Target, a bacterial integrase: MKRLGKVERSSQEKLKKQAKRYNKSYPGELVHLDTKRLPLLKGQKATDKRDYLFVAIDDFSRELYAAILPDKTADSAAKFLTEHLIDPCPYLIECVYSDNGTEYKGSANHAFGVACYENGIGQKFTRVARPQTNGKAERVIRTLMEMWHEKQSFESLEHRRKELCRFVNFYNTVKPHRRLNGDTPFEVLQAYFSQPVA

Starting design, an 81-residue minibinder: MKKIFSDSDFEFDFGLTDQEFAEIMKKKAEKAFEKLVEDLEELAKEGKITEEEAEDAILAFKIYLINRMKWVEELEEKGEQ

Structure prediction before any mutation:
């Protein structure tokens, strides 16, 4: 398994294009992004630098991607997109949906915007007058934040990252989802990849 | 087992050891991959996709599984099994 953990990006892109199936709804069509400042670790002072949780939810499969990064900058958002979403993702991402945070939206040389453009990914943003336009994805993200972090105290960043990994793995592979008729996101993706190419 | 989540449909229990949780994930991943291979090979046999298309899809999903299973792989290396 470790010998298959790295594949060139160009080869991965070819494989992802070939995996795309004809469907009315499909993975990667719209991916919801959110960023949240994490509470202090046990023993941290209020003046210490805070870590940030980046999350992505695929609209079709409800598959969750998440990473903890050291700040809420365009560079960190770009790193999340490329290293923690595009690289591990088995499908092409066509569009990301986010709020108007400065990590996602800015000038023509904004690092996240450039990363989206270079990967052929469209961007959609919440409208100022419609803050709750994707309530299903927001509900899942809110539940993650409340359940994962509210219920425990973390002593180190390493511990917090390990527990995040456990939660993400549980969410995607073990937890039955009512919205998926009792399937997991993993099972939805497996079924999608088993369909004939139309 | 620790009660970490409050969800009306299911409660996630972290009281399982890392090894126990990893075994659940490994079993589900192996079952899903075997099913995928069987389904895609049948589609190719029926002529609904080419063998190359089946092989590419199998590889794409295998790479995905490797990424999801990195935690299990790291645990097995630490356990010196």
């Amino acid at each position: 398994m470790k010998r298959l953990g790295k594949v060139e990006r160009s080869s991965q892109e070819k494989l992802k294009k070939q995996a795309k199936r004809y469907n009315k709804s499909y993975p990667g069509e719209l991916v919801h992004l959110d960023t949240k400042r994490l509470p202090l670790l046990k023993g941290q002072k209020a003046t210490d630098k805070r870590d940030y949780l980046f999350v992505a939810i695929d609209d079709f499969s409800r598959e969750l991607y998440a990473a903890i990064l050291p700040d809420k900058t365009a560079d960190s958002a770009a790193k999340f997109l490329t290293e923690h979403l595009i690289d591990p993702c088995p499908y092409l991402i066509e569009c990301v949906y986010s709020d108007n945070g400065t990590e996602y939206k800015g000038s023509a040389n904004h690092a996240f915007g450039v990363a989206c453009y270079e990967n052929g990914i469209g961007q959609k943003f919440t409208r100022v007058a419609r803050p709750q336009t994707n309530g299903k994805a927001e509900r899942v993200i809110r539940t993650l934040m409340e359940m994962w972090h509210e219920k425990q105290s973390f002593e180190s960043l390493e511990h917090r990252r390990k527990e995040l990994c456990r939660f993400v793995n549980f969410y995607n592979t073990v937890k039955p989802h009512r919205r998926l008729n009792g399937d997991t996101p993993f099972e939805v993706l497996q079924a999608y990849f088993s369909q004939p190419v139309a | 087992m620790k009660k970490i989540f409050s969800d009306s449909d299911f409660e996630f229990d972290f009281g399982l050891t890392d090894q126990e949780f990893a075994e659940i994930m490994k079993k589900k991943a192996e079952k899903a991959f075997e099913k995928l291979v069987e389904d895609l090979e049948e589609l190719a046999k029926e002529g609904k996709i080419t063998e190359e298309e089946a092989e590419d899809a199998i590889l794409a999903f295998k790479i995905y599984l490797i990424n999801r299973m990195k935690w299990v792989e790291e645990l097995e290396e630490k356990g010196e099994q």

The site lies mainly along the target's C-terminal helices. At one end, binder Phe10, Phe12 and Phe21 gather around target Phe170, and binder Asp18 forms a salt bridge with target Arg166. Further along, target Phe186, Leu189 and Phe193 offer a hydrophobic surface to binder helices 2 and 3, flanked by target Glu63 and the tail around Pro196. Every structure and binding outcome described here is a computational prediction, not a measurement.

## Mutant 1

The predictions suggest that I4W + F12V + E77Q leaves affinity lower than that of the starting design, which remains the running best. The mutant cannot be placed reliably, so its contacts are unknown. Of the replaced binder residues, only Phe12 in helix 1 has a steady partner, target Phe170. Valine may be too short to cover that ring, although the other swaps could contribute.

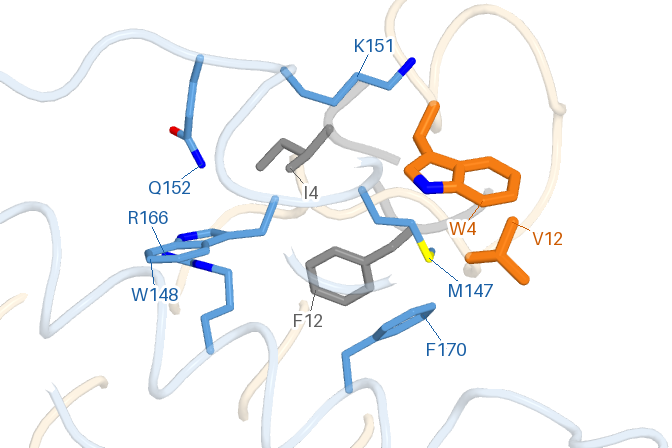
F12V and I4W with target Met147, Lys151, Arg166 and Phe170; old side chains are gray, new ones orange and target residues blue. These views use one predicted model apiece and draw its polar contacts as dashes; only those that persist from model to model count as bonds in the text.

## Mutant 2

For L59M + R68E, the computed strength of binding shrinks, and the swaps are dropped. In the running best, helix 3 rests Leu59 on target Leu15, while binder Arg68 pairs with target Glu63 and hydrogen-bonds to the backbone of target Leu64. No dependable complex emerges for the mutant, but repulsion between the new glutamate and target Glu63 is a plausible cause.

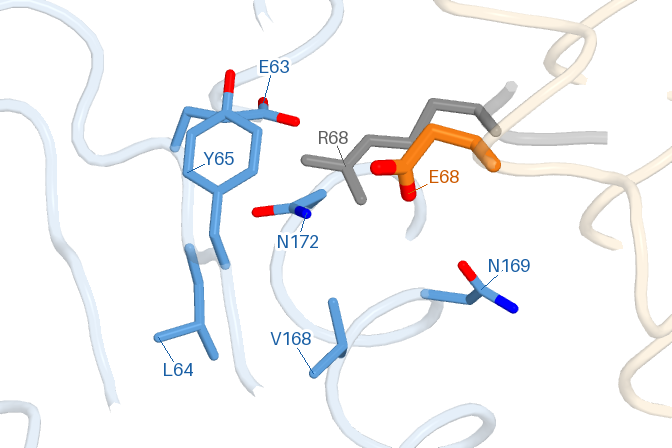
R68E with target Glu63, Leu64, Tyr65 and Asn169.

## Mutant 3

The F61I + W71R + E73D mutant is predicted to bind the target worse and is set aside. All three swaps lie in helix 3, where the original Phe61 contacts target Phe186, Gln190 and Phe193, binder Trp71 covers target Cys165, and binder Glu73 has no regular partner. The new binding geometry is uncertain; losing two aromatic side chains probably removes useful packing surface.

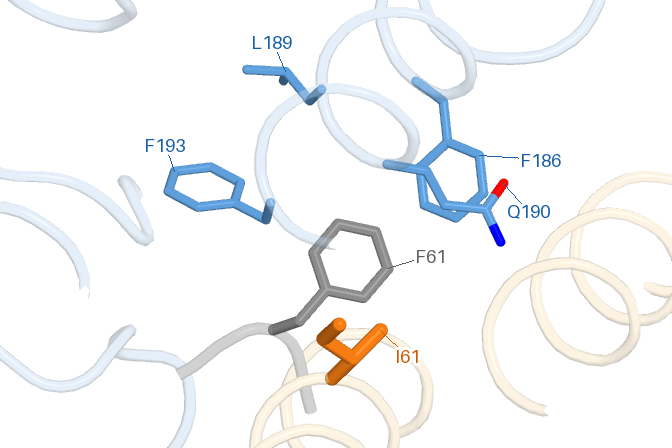
F61I with target Phe186, Leu189, Gln190 and Phe193.

## Mutant 4

In summary, L36W + L65A is a predicted setback and is not kept. Binder Leu36 in helix 2 originally lies against target Phe193 and Ser194, and binder Leu65 in helix 3 against target Phe186. Tryptophan may crowd the first spot while alanine leaves a gap at the second, but without a trustworthy model of the mutant, neither idea can be checked.

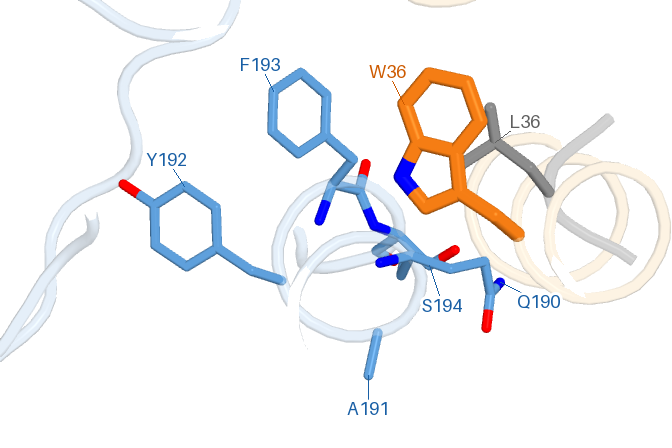
L36W, laid onto the earlier design's pose, with target Gln190, Phe193 and Ser194.

## Mutant 5

For F12I + F61W, the direction of modelled binding is downward, so the starting design stays. The mutant has no well-defined placement. Isoleucine removes the binder ring that meets target Phe170, while tryptophan enlarges the one beside target Phe186 and Phe193. Aromatic character alone may not suffice at position 61, though the swap at position 12 could equally be responsible.

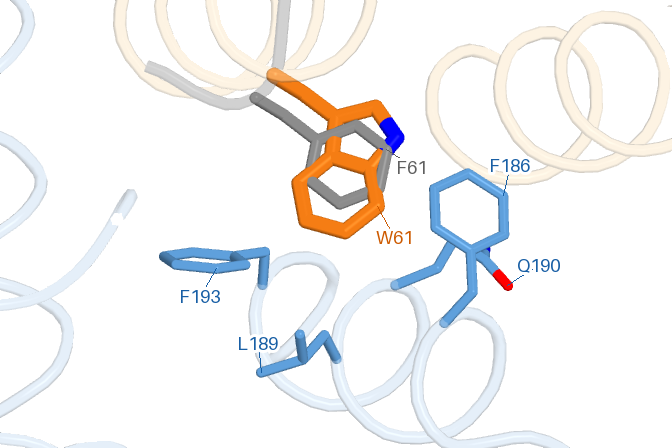
F61W with target Phe186, Leu189, Gln190 and Phe193.

## Mutant 6

Following D7W + I49K, the binder is expected to bind more tightly, and this mutant becomes the running best. Both swaps sit in loops. Binder Asp7 only grazes target Lys175, whereas Trp7 lies against it. Binder Ile49 contacts target Pro196 and Val197; Lys49 instead hydrogen-bonds to target Gln18 and leans on target Gln195, as suits a long side chain with a polar tip.

Elsewhere, binder Ala60 gains contact with target Val7 and Phe193, and binder Ile63 with target Lys6. The benefit may therefore be distributed, and it cannot be assigned to either swap alone.

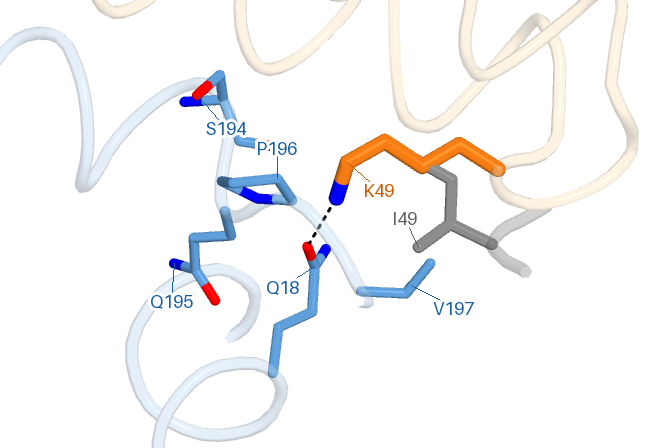
I49K with target Gln18, Gln195, Pro196 and Val197.

## Mutant 7

It would seem that F12I + T17S + F61V + I66N leaves predicted affinity far lower, and the swaps are discarded. In the running best, binder Thr17 only brushes target Arg166, and binder Ile66 has no stable contact. The mutant yields no credible complex, but suspicion falls on replacing both interface phenylalanines with smaller, branched side chains, which offer less surface to the target's rings.

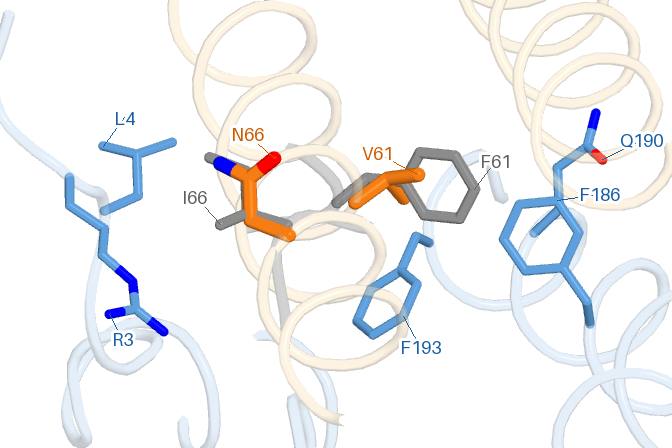
F61V and I66N with target Arg3, Leu4, Phe186, Gln190 and Phe193.

## Mutant 8

For E11D + R68A, the computed strength of binding persists at about the same level, and the running best is retained. Binder Asp11 in helix 1 gains only glancing contact with target Met147 and Lys151. Binder Ala68 gives up the salt bridge to target Glu63 and scarcely reaches target Asn169. That bridge thus appears dispensable, although new contacts may compensate: binder Ile24 meets target Val174, and binder Lys48 forms a backbone hydrogen bond with target Val197.

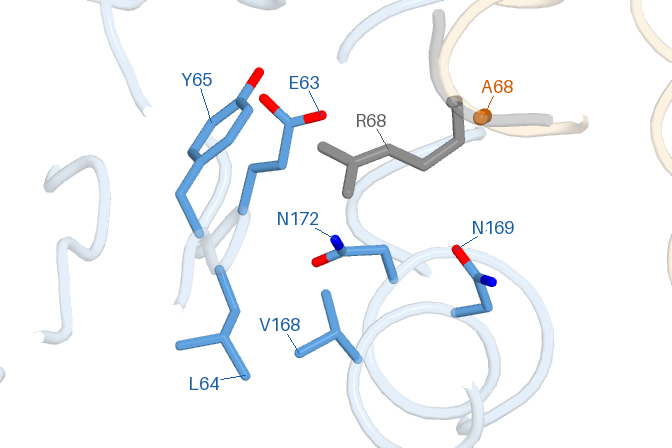
R68A with target Glu63, Leu64, Tyr65 and Asn169.

## Mutant 9

The E53D + R68W mutant is modelled as binding far worse and is not carried forward. Binder Glu53 in helix 3 has only marginal contact with target Gln18 beforehand, and the new interface is unresolved. Since a mutant with alanine at position 68 is tolerated, the lost salt bridge is an unlikely explanation by itself. A bulky indole may fit poorly beside target Glu63, or Asp53 may weaken the helix.

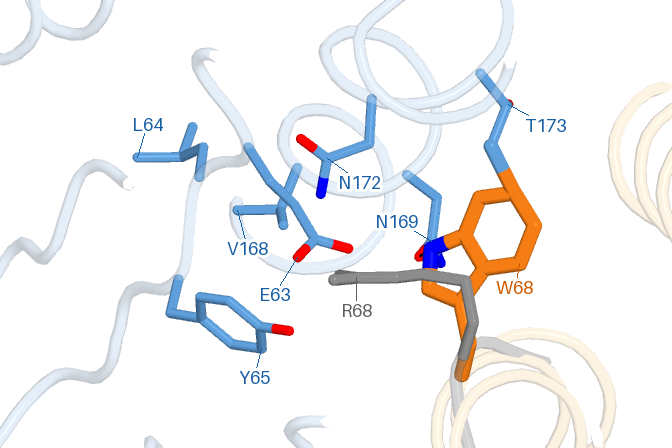
R68W with target Glu63, Tyr65, Asn169 and Thr173.

## Mutant 10

On balance, L16I + A29M + A32V + L40F is a computed setback, leaving the running best unchanged. The enlarged helix 2 residues do find partners: Met29 reaches target Thr173, Val32 extends from target Phe186 to Glu187 and Gln190, and Phe40 meets target Phe193 in place of Ser194.

However, binder Leu36 loses target Phe193 and Ser194, binder Ala60 loses target Val7, and the binder loop at position 16 loses its backbone hydrogen bond to target Arg166. The added bulk may displace contacts worth more than those it creates.

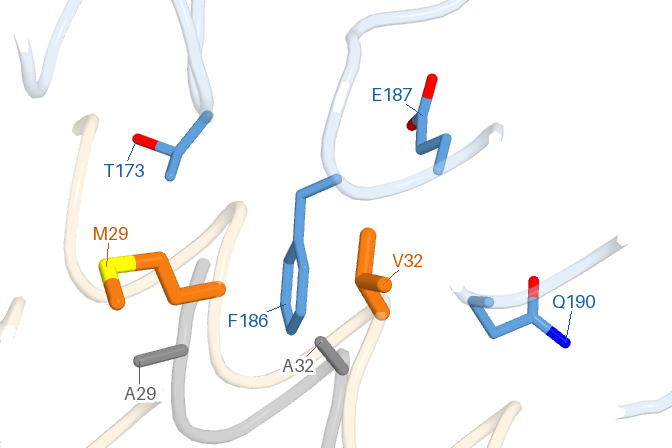
A32V and A29M with target Thr173, Phe186, Glu187 and Gln190.

## Mutant 11

With E11I + F21K + I66L, predicted binding moves sharply downward, and the mutant is rejected. Binder Glu11 and Ile66 lack consistent partners in the running best, whereas Phe21 in helix 2 sits against target Arg166 and Phe170. Lysine removes that ring and would bring a positive charge close to the arginine. This is the likeliest cause, though no reliable structure confirms it.

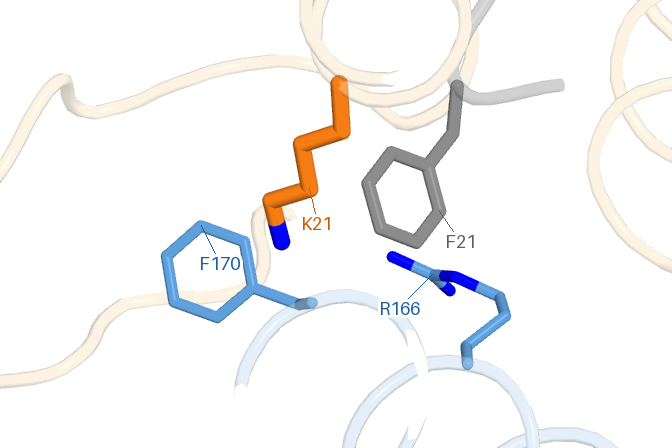
F21K with target Arg166 and Phe170.

## Mutant 12

Following F5K, the binder is expected to hold the target about as tightly as the running best, and the swap is not adopted. Neither side chain at this loop position engages the target steadily, which probably explains the tolerance. Changes elsewhere seem to offset one another: binder Phe14 and Lys48 gain target Phe170 and Val197, respectively, while binder Ala60 and Ile63 lose target Val7 and Lys6.

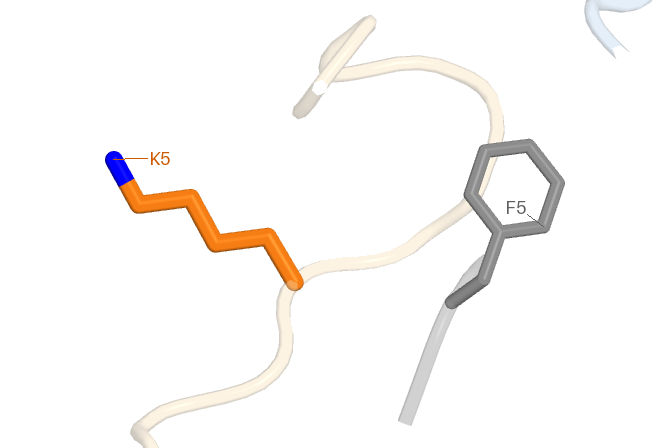
F5K, with the old binder laid onto the new pose and no target residue close enough to draw.

## Mutant 13

The models suggest that S8N + K28Y + D39E + E53Q leaves affinity higher, making this the new running best. Two previously unengaged binder positions now form hydrogen bonds: Asn8, in a loop, with target Arg178, and Glu39, in helix 2, with target Gln190. Glutamate also contacts target Ser194, plausibly because it reaches further than aspartate. Binder Tyr28 keeps target Val174 but loses Thr173, and binder Gln53 only skims target Ser11 and Lys14.

The binder also shifts as a whole, bringing its Phe10 onto target Phe170 and drawing its Phe21 off that ring, so no single swap can take the credit.

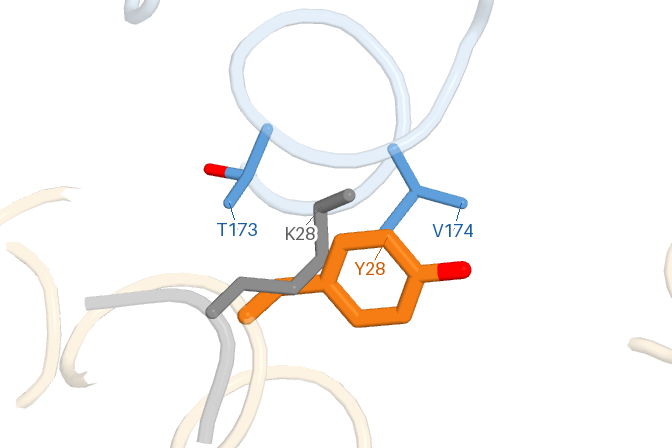
K28Y with target Thr173 and Val174.

## Mutant 14

For L16V, the predicted strength of binding grows, and the swap joins the running best. Leucine and valine at this loop position both hydrogen-bond through the backbone to target Arg166, so the direct contact does not explain the gain. The smaller side chain may let the loop settle: binder Phe14 now rests on target Arg166, the backbone of binder Thr17 bonds to the same arginine, and binder Phe21 regains target Phe170.

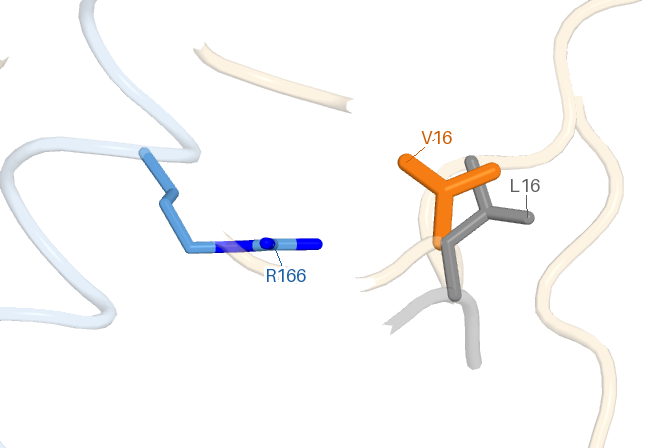
L16V with target Arg166.

## Mutant 15

The D13N + Y64I + L75I mutant is predicted to bind better, and its swaps are kept. In helix 3, Tyr64 hydrogen-bonds to target Glu63 and contacts target Pro90, Phe186 and Leu189. Binder Ile64 trades Glu63 and Leu189 for target Val7 and Phe193, giving it a wholly nonpolar set of partners that should suit isoleucine.

Binder Asn13 makes only slight contact with target Met147, and binder Ile75 loses the leucine's contact with target Lys162. Binder Phe21 and Ile24 also gain target Val174. Repacking around position 64 is a reasonable explanation, although that swap is not tested alone.

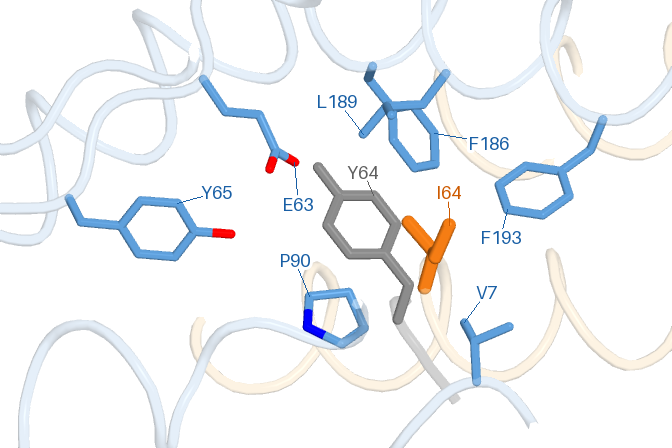
Y64I with target Val7, Glu63, Pro90, Phe186, Leu189 and Phe193.

## Final design

Mutant 15 is the best design overall, with a confidently modelled interface and far better predicted binding than the start. It carries D7W + S8N + D13N + L16V + K28Y + D39E + I49K + E53Q + Y64I + L75I.

Final sequence: MKKIFSWNDFEFNFGVTDQEFAEIMKKYAEKAFEKLVEELEELAKEGKKTEEQAEDAILAFKIILINRMKWVEEIEEKGEQ

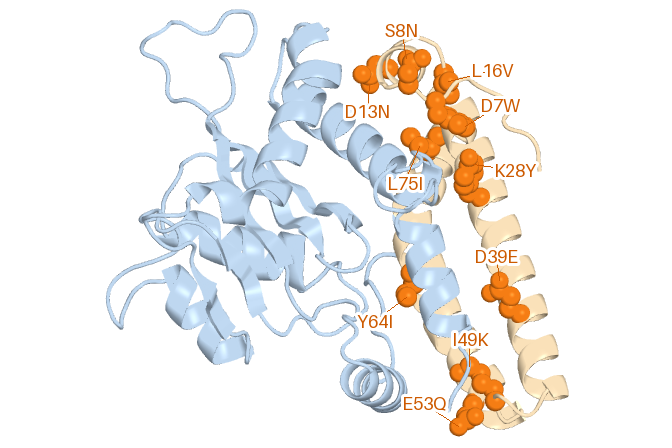
The final complex, with the target pale blue, the binder pale orange and side chains that differ from the start as orange spheres.

## What the target wants from a binder

The predictions favor close nonpolar coverage of two patches. Around target Phe170 and Val174, the binder uses aromatic residues at positions 7, 12, 21 and 28, supported by Ile24. Around target Phe186 and Phe193, it uses Phe61, the medium-sized aliphatic residues Leu36 and Ile64, and small alanines at 32 and 60.

Polar contacts are favored at the margins. Target Arg166 takes a salt bridge from binder Asp18 and a backbone hydrogen bond from position 16, where valine outperforms leucine in the only gain traced to a single swap. Long polar side chains suit binder positions 39 and 49, with glutamate bonding to target Gln190 and Ser194 and lysine to the backbone of target Gln195.

The predictions disfavor mutants that replace binder Phe12, Phe21 or Phe61, add hydrophobic bulk around positions 29 to 40, or put glutamate or tryptophan at position 68, where arginine and alanine are both tolerated. Because these warnings come from combined swaps, they mark likely rather than proven liabilities.